The surface that this nanobody covers on DksA, an RNA polymerase-binding transcription factor from Pseudomonadota, is formed by two helical stretches and a nearby loop. It has a hydrophobic centre, with acidic side chains on one flank and basic ones on the other.

Target: MSPLQLEYFRQQLLQWREDLVEESKQTIENLKDEVRDVGDEAERATRETENSLELRTRDRYRKLISKIDSTLKRVDSGDYGYCVDTGEEIGLDRLSARLTAERTLDAQERWEHLQKQMGD

Starting nanobody: QVQLQESGGGLVQAGGSLRLSCAASGSISDFFAMGWYRQAPGKQRELVAHSTISGRTTYADSVKGRFTISRDNAKNTVYLQMNSLKPEDTAVYYCNALEITKSGELNNYWGQGTQVTVSS

In silico complex, binder last:
């Protein structure tokens, strides 16, 4: 991977991190404004569903920000674009489609299969 | 499969206007962001503008005040209104869409590109 290609991916990762941080601020504000129970049980059930969706969205954003930070560390260390399991090049097509990829497709499938067996 | 289809490119005189459209099709319904990149010959692809699902927009400095991005989330369509076009805006314009998967991965989708040529 050339220095120019590496900087291209770094700038995309940084842009996406900023977008996720800003979107996450909106979900935190929505949760802080949570309203107490209303008298209508159907309205309460709807609000509880909406609150659950906001919490899951916040959790998704937080996890993705953490993944981007880990990826940026690999960019800085020179490890970005190489499979963490095999050391093989991941490939620009896969990285362009999934910027945070840590593994080749084959290695990722093997890793996911192992995780299912461990039940974690 | 997600497919991105650009339209609206072409040849235009300096000072003129064009409107690009990009529609996303397929089974994916949750795009975190949609936007536009461009690539001139011999140059690295660069962000032009993008809009997040909440409507937050980001513009490259070189197009700020001249280009306007808008997004129709119900149609999974993004638009780029390009005004006061300059020869320096000549490039292939690529539609881009970002999906956040349930597992917390960013999937990055690209269109085939549409040529914009601005003559003096």
């Amino acid at each position: 991977m050339s220095p120019l290609q590496l900087e291209y991916f770094r700038q995309q990762l940084l842009q996406w991190r900023e977008d996720l941080v800003e979107e996450s601020k909106q979900t935190i504000e929505n949760l802080k404004d949570e309203v107490r129970d209303v008298g209508d049980e159907a309205e309460r059930a709807t609000r509880e569903t909406e609150n659950s969706l906001e919490l899951r969205t916040r959790d998704r954003y937080r996890k993705l920000i953490s993944k981007i930070d880990s990826t940026l560390k690999r960019v800085d260390s020179g490890d970005y674009g190489y499979c963490v399991d095999t050391g093989e090049e991941i490939g620009l097509d896969r990285l362009s489609a999934r910027l945070t990829a840590e593994r080749t497709l084959d290695a990722q499938e093997r890793w996911e299969h192992l995780q299912k067996q461990m039940g974690d | 499969q997600v497919q991105l289809q650009e339209s609206g490119g072409g040849l235009v005189q300096a000072g003129g206007s064009l409107r690009l459209s990009c529609a996303a099709s397929g089974s994916i319904s949750d795009f975190f962001a949609m936007g536009w990149y461009r690539q001139a010959p011999g140059k690295q692809r660069e962000l032009v503008a993008h809009s997040t699902i909440s409507g937050r927009t980001t513009y490259a400095d070189s197009v700020k005040g001249r280009f306007t991005i808008s997004r129709d989330n119900a149609k999974n369509t993004v638009y780029l209104q390009m005004n006061s076009l300059k020869p320096e805006d000549t490039a292939v314009y690529y539609c881009n869409a970002l999906e956040i998967t349930k597992s917390g991965e960013l999937n990055n989708y690209w269109g085939q590109g549409t040529q914009v040529t601005v003559s003096s």

At the outset, binder Phe32 in CDR1 lies against target Asp19, Leu20, Glu23 and Tyr61. CDR2 makes polar contacts with the acidic flank, while CDR3 covers target Trp16 and Leu64 and reaches Lys67 and Arg98. All structures and effects described here are computed predictions, not measurements. Each mutant is built on the working design, the best so far, and every swap is in the binder.

Ser54His + Arg56Asp + Asn108Met leaves predicted affinity about as it is. Asp56 gives up a salt bridge to target Asp19 and brings negative charge near Glu22 and Glu23. Met108 trades a hydrogen bond to target Ser96 for contact with Leu99. Gains and losses may cancel, and the starting design is retained.

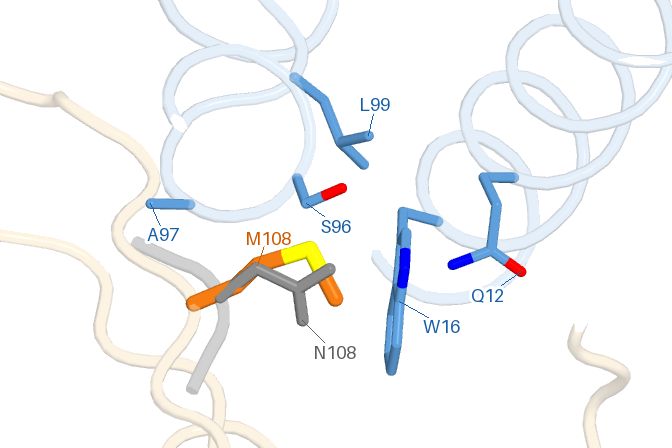
Asn108Met near target Trp16, Ser96, Ala97 and Leu99, with the old side chain gray, the new one orange and target residues blue. The close-ups each come from a single predicted structure, whose polar contacts are dashed; only those that persist from model to model count as bonds in the text.

Applied to this binder, Glu105Asp + Leu106Ile + Asn107Asp is predicted to be neutral. Both aspartates form salt bridges with target Arg98, and Ile106 touches target Trp16 and Leu64 as leucine did. The added ion pairs bring no net gain, perhaps because they compete with water.

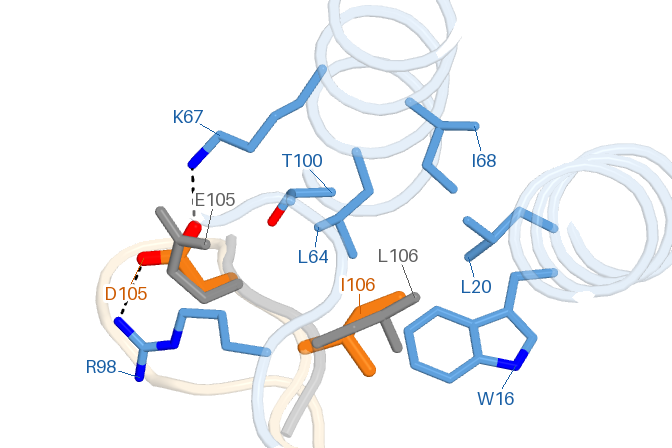
Leu106Ile and Glu105Asp with target Trp16, Leu64, Lys67 and Arg98.

With Ser54Gly + Asn107Ser, modelled affinity stays about where it was. Ser107 preserves the hydrogen bond to target Arg98, whereas Gly54 loses the one to target Glu23, which therefore seems dispensable.

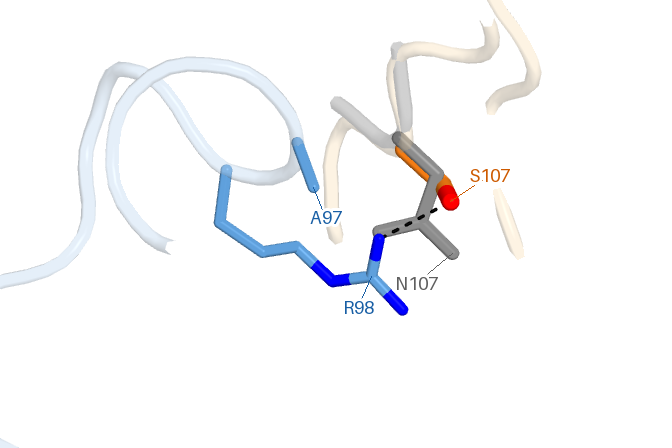
Asn107Ser beside target Ala97 and Arg98.

Phe32Trp + Ser103Val leaves computed affinity essentially unchanged. The indole covers the same four target residues as the phenyl ring and adds a hydrogen bond to target Tyr61, while Val103 makes no lasting contact. The site appears to accept a larger aromatic ring without rewarding it.

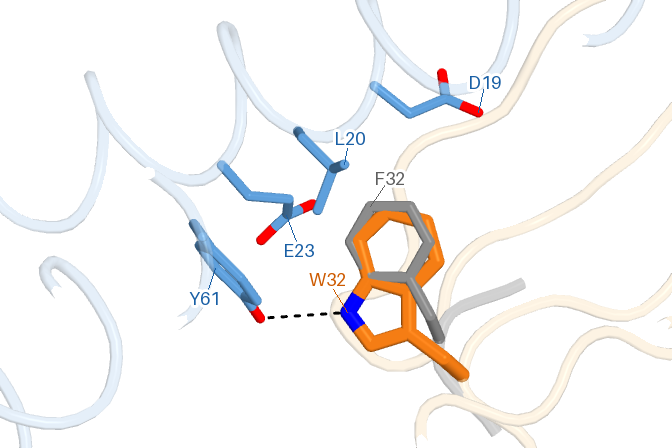
Phe32Trp among target Asp19, Leu20, Glu23 and Tyr61.

Phe32Asn + Ser103Gly is predicted to be highly detrimental to binding. Asn32 holds none of the ring's contacts, and Gly103 is also disengaged. Since Ser103 only grazed target Lys67, the missing ring is the likelier cause.

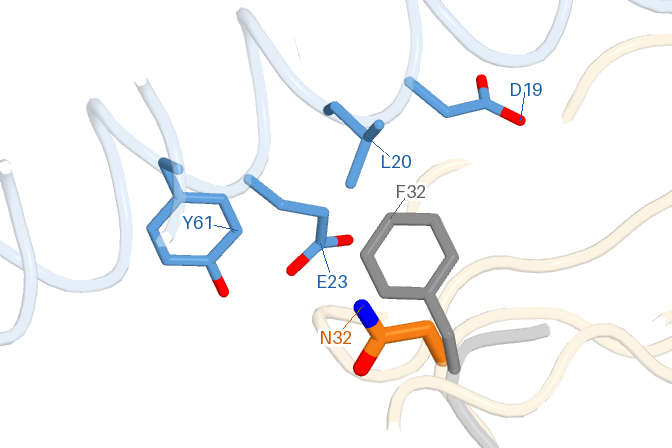
Phe32Asn with target Asp19, Leu20, Glu23 and Tyr61.

With Ser54Gln + Ile100Thr, predicted affinity holds roughly steady. The smaller Thr100 withdraws from target Arg60 and Tyr61 but still meets Leu64. Gln54 keeps the hydrogen bond to target Glu23 and extends to Gln26, possibly in compensation.

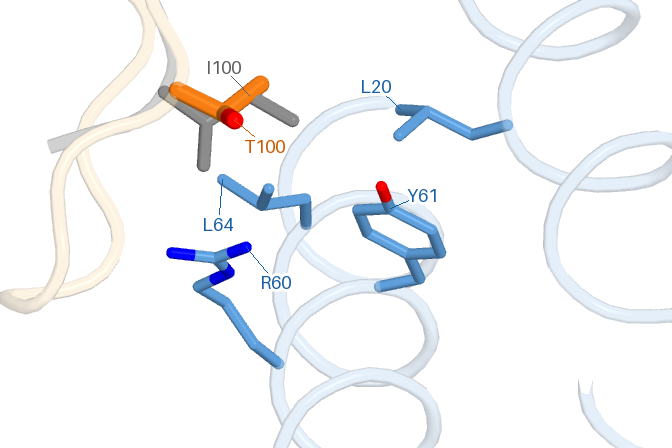
Ile100Thr near target Arg60, Tyr61 and Leu64.

Phe32Gly + Arg56Ser weakens predicted affinity. Glycine has no side chain to lay over target Leu20 and Tyr61, and serine cannot replace the salt bridge to target Asp19. Either loss could contribute, although the result agrees with a need for the ring.

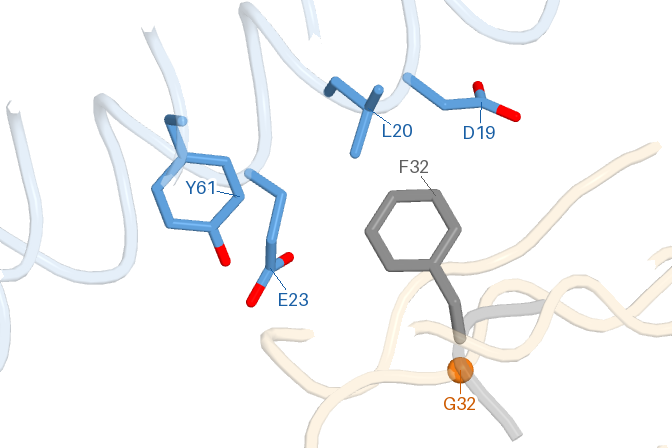
Phe32Gly with target Asp19, Leu20, Glu23 and Tyr61.

His50Phe + Ser54Thr + Ile100Phe is expected to impair binding. Phe50 places a nonpolar ring against target Asp19, where histidine supplied a hydrogen bond. Thr54 adds contact with target Glu23, and Phe100 retains isoleucine's partners. The lost hydrogen bond and crowding at binder position 100 are both plausible causes.

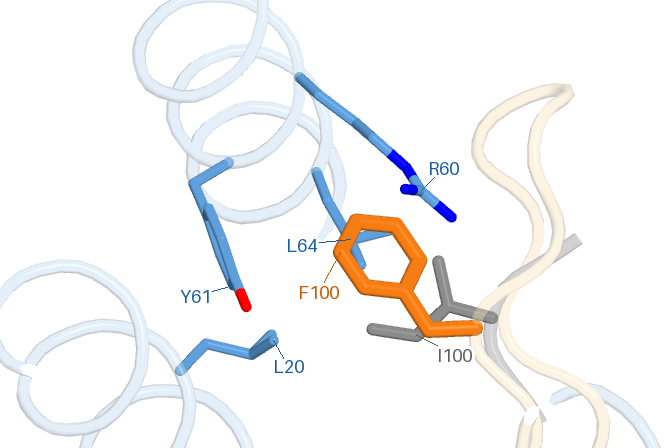
Ile100Phe beside target Leu20, Arg60, Tyr61 and Leu64.

With Phe32Thr + Leu106Val, computed affinity falls sharply. The nanobody can no longer be placed reliably on the target, so its new contacts are unknown. Both swaps shrink side chains that covered the hydrophobic centre, which may explain the loss.

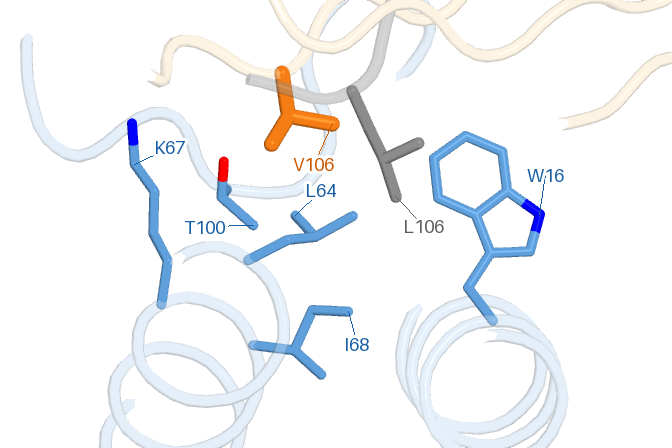
Leu106Val with target Trp16, Leu64 and Ile68.

Thr58Val + Lys102Glu improves predicted affinity, and this mutant becomes the working design. Replacing a hydroxyl with a methyl, Val58 rests against target Gln15, which threonine only brushed. Binder Tyr37 and Leu47 gain contacts with target Gln12 and Gln15, respectively. Glu102 scarcely reaches target Arg60, but its charge may suit the basic flank better than that of the unengaged lysine.

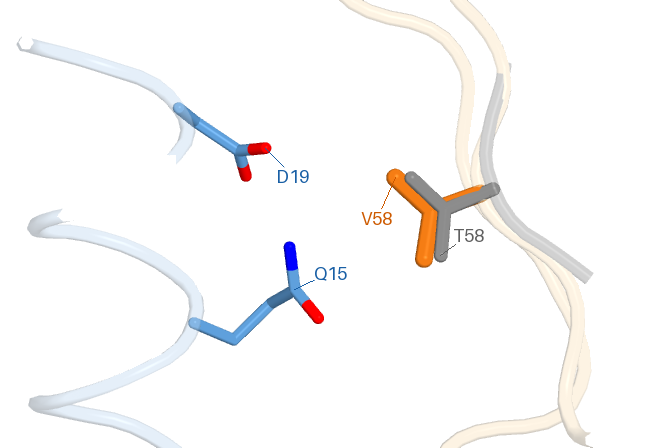
Thr58Val beside target Gln15 and Asp19.

Applied to this new design, Gly104Asn + Asn108Trp is predicted to be beneficial, and both swaps are kept. Trp108 loses the hydrogen bond to target Ser96 but spans Trp16, Ala97, Arg98 and Leu99, preserving the backbone pairing with Ala97. Asn104 adds a hydrogen bond to target Arg60, and binder Phe32 and Ala33 now meet target Trp16. These gains apparently outweigh a lost salt bridge between binder Glu105 and target Lys67.

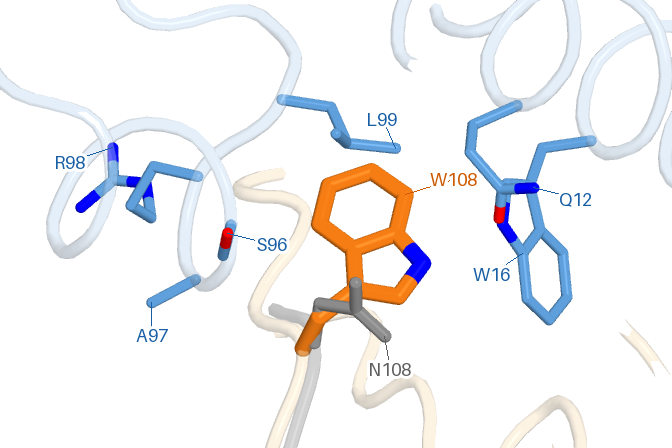
Asn108Trp with target Trp16 and Ser96 through Leu99.

With Thr101Gly + Asn104Gly + Leu106Gly, modelled affinity rises, and the mutant is carried forward. The contacts do not readily explain this: binder residues 101 and 104 lose hydrogen bonds to target Arg60, and residue 106 its packing against target Leu64 and Ile68. Binder Ile100 does regain target Tyr61, so the glycines may let CDR3 settle more comfortably. Position 104 has returned to its original residue.

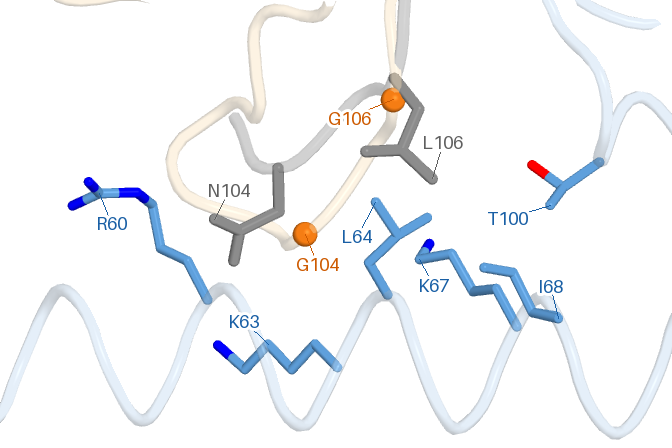
Leu106Gly and Asn104Gly near target Arg60, Leu64, Lys67 and Ile68.

His50Arg + Val58Gln + Gly101Glu leaves predicted affinity much as it is, and is not adopted. Arg50 turns the hydrogen bond with target Asp19 into a salt bridge, possibly offset by Gln58 losing valine's contact with target Gln15. Residue 101 of the binder remains peripheral.

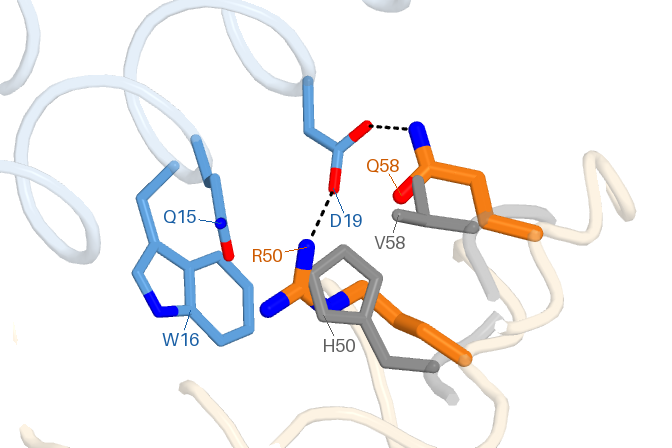
His50Arg and Val58Gln with target Gln15, Trp16 and Asp19.

Ser54Lys + Val58Tyr + Ile100Tyr is predicted to be strongly detrimental. Tyr100 hydrogen-bonds to target Tyr61 but forfeits isoleucine's contacts with Arg60 and Leu64, including a backbone hydrogen bond. Lys54 exchanges a hydrogen bond to target Glu23 for a salt bridge to target Glu54, and Tyr58 stays on target Gln15. A poorly fitting ring at binder position 100 is a reasonable suspect, though the swap is not isolated.

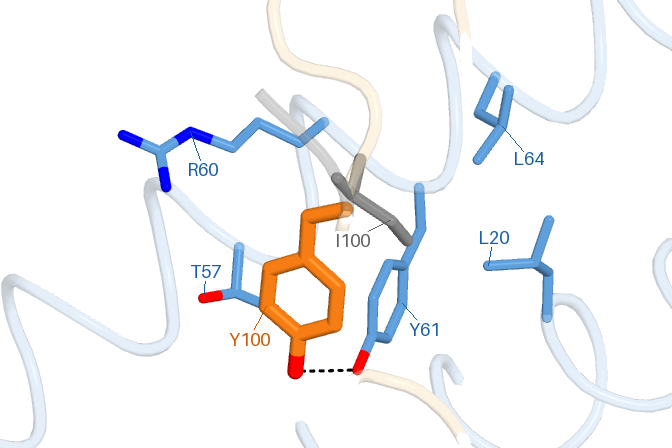
Ile100Tyr near target Arg60, Tyr61 and Leu64.

With Arg56His + Leu98Tyr + Glu102Asp, computed affinity falls steeply. His56 loses the salt bridge to target Asp19, Tyr98 reaches target Leu64 as well as Trp16, and Asp102 stays marginal. Because an earlier mutant lost that bridge without net harm, a bulky, hydroxyl-bearing ring in the hydrophobic centre may bear part of the cost.

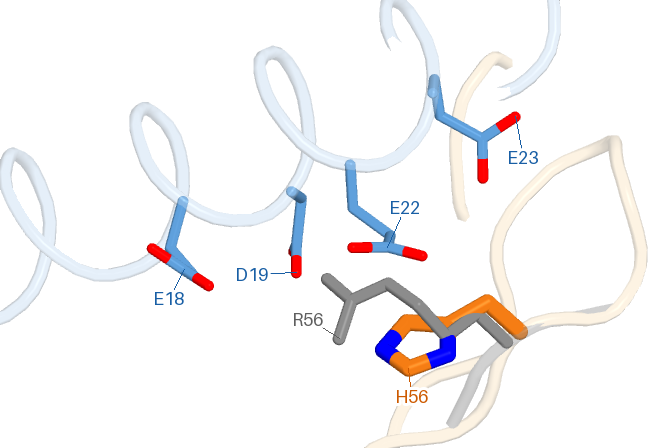
Arg56His beside target Asp19, Glu22 and Glu23.

Glu102Arg + Trp108Tyr weakens predicted affinity, so the working design stands. Tyr108 touches the same target residues as tryptophan, with a smaller ring, while Arg102 puts positive charge near target Arg60 and Lys63. Reduced burial, repulsion or both may be responsible.

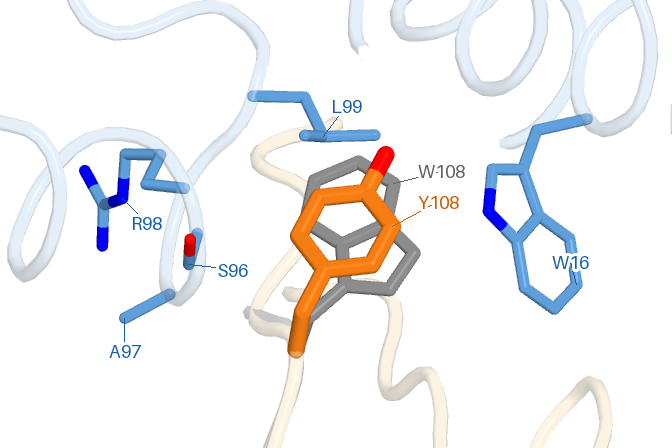
Trp108Tyr with target Trp16, Ala97, Arg98 and Leu99.

The best design is therefore Thr58Val + Thr101Gly + Lys102Glu + Leu106Gly + Asn108Trp. Its interface is confidently modelled, and it is predicted to bind far better than the starting nanobody.

Final sequence: QVQLQESGGGLVQAGGSLRLSCAASGSISDFFAMGWYRQAPGKQRELVAHSTISGRTVYADSVKGRFTISRDNAKNTVYLQMNSLKPEDTAVYYCNALEIGESGEGNWYWGQGTQVTVSS

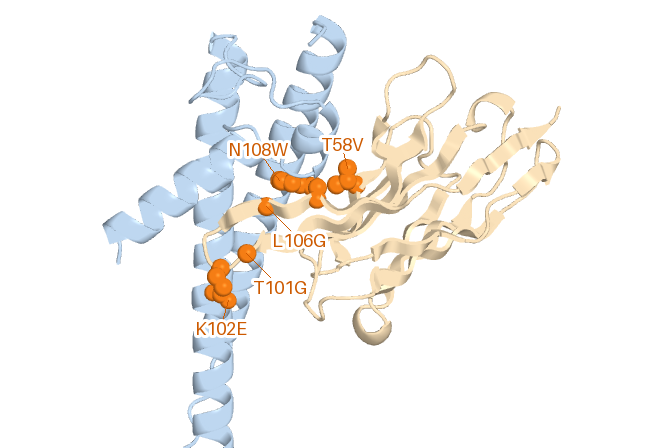
The final complex, with the target pale blue, the binder pale orange and side chains that differ from the start as orange spheres.

The predictions favor a binder that surrounds target Trp16 and its hydrophobic neighbours with well-fitted nonpolar side chains: an aromatic ring at binder position 32, tryptophan at 108, leucine at 98 and a compact branched residue such as isoleucine at 100. The acidic flank suits hydrogen-bond donors or positive charge at binder positions 50, 52 and 56, with valine at 58 against target Gln15. Toward the basic flank, the favored CDR3 has glutamate at 102 and glycines at 101, 104 and 106.

Although every swap is seen only in combination, the predictions argue against small residues at binder position 32, aromatic rings at 100 and probably tyrosine at 98. Additional salt bridges offer no dependable gain in predicted affinity.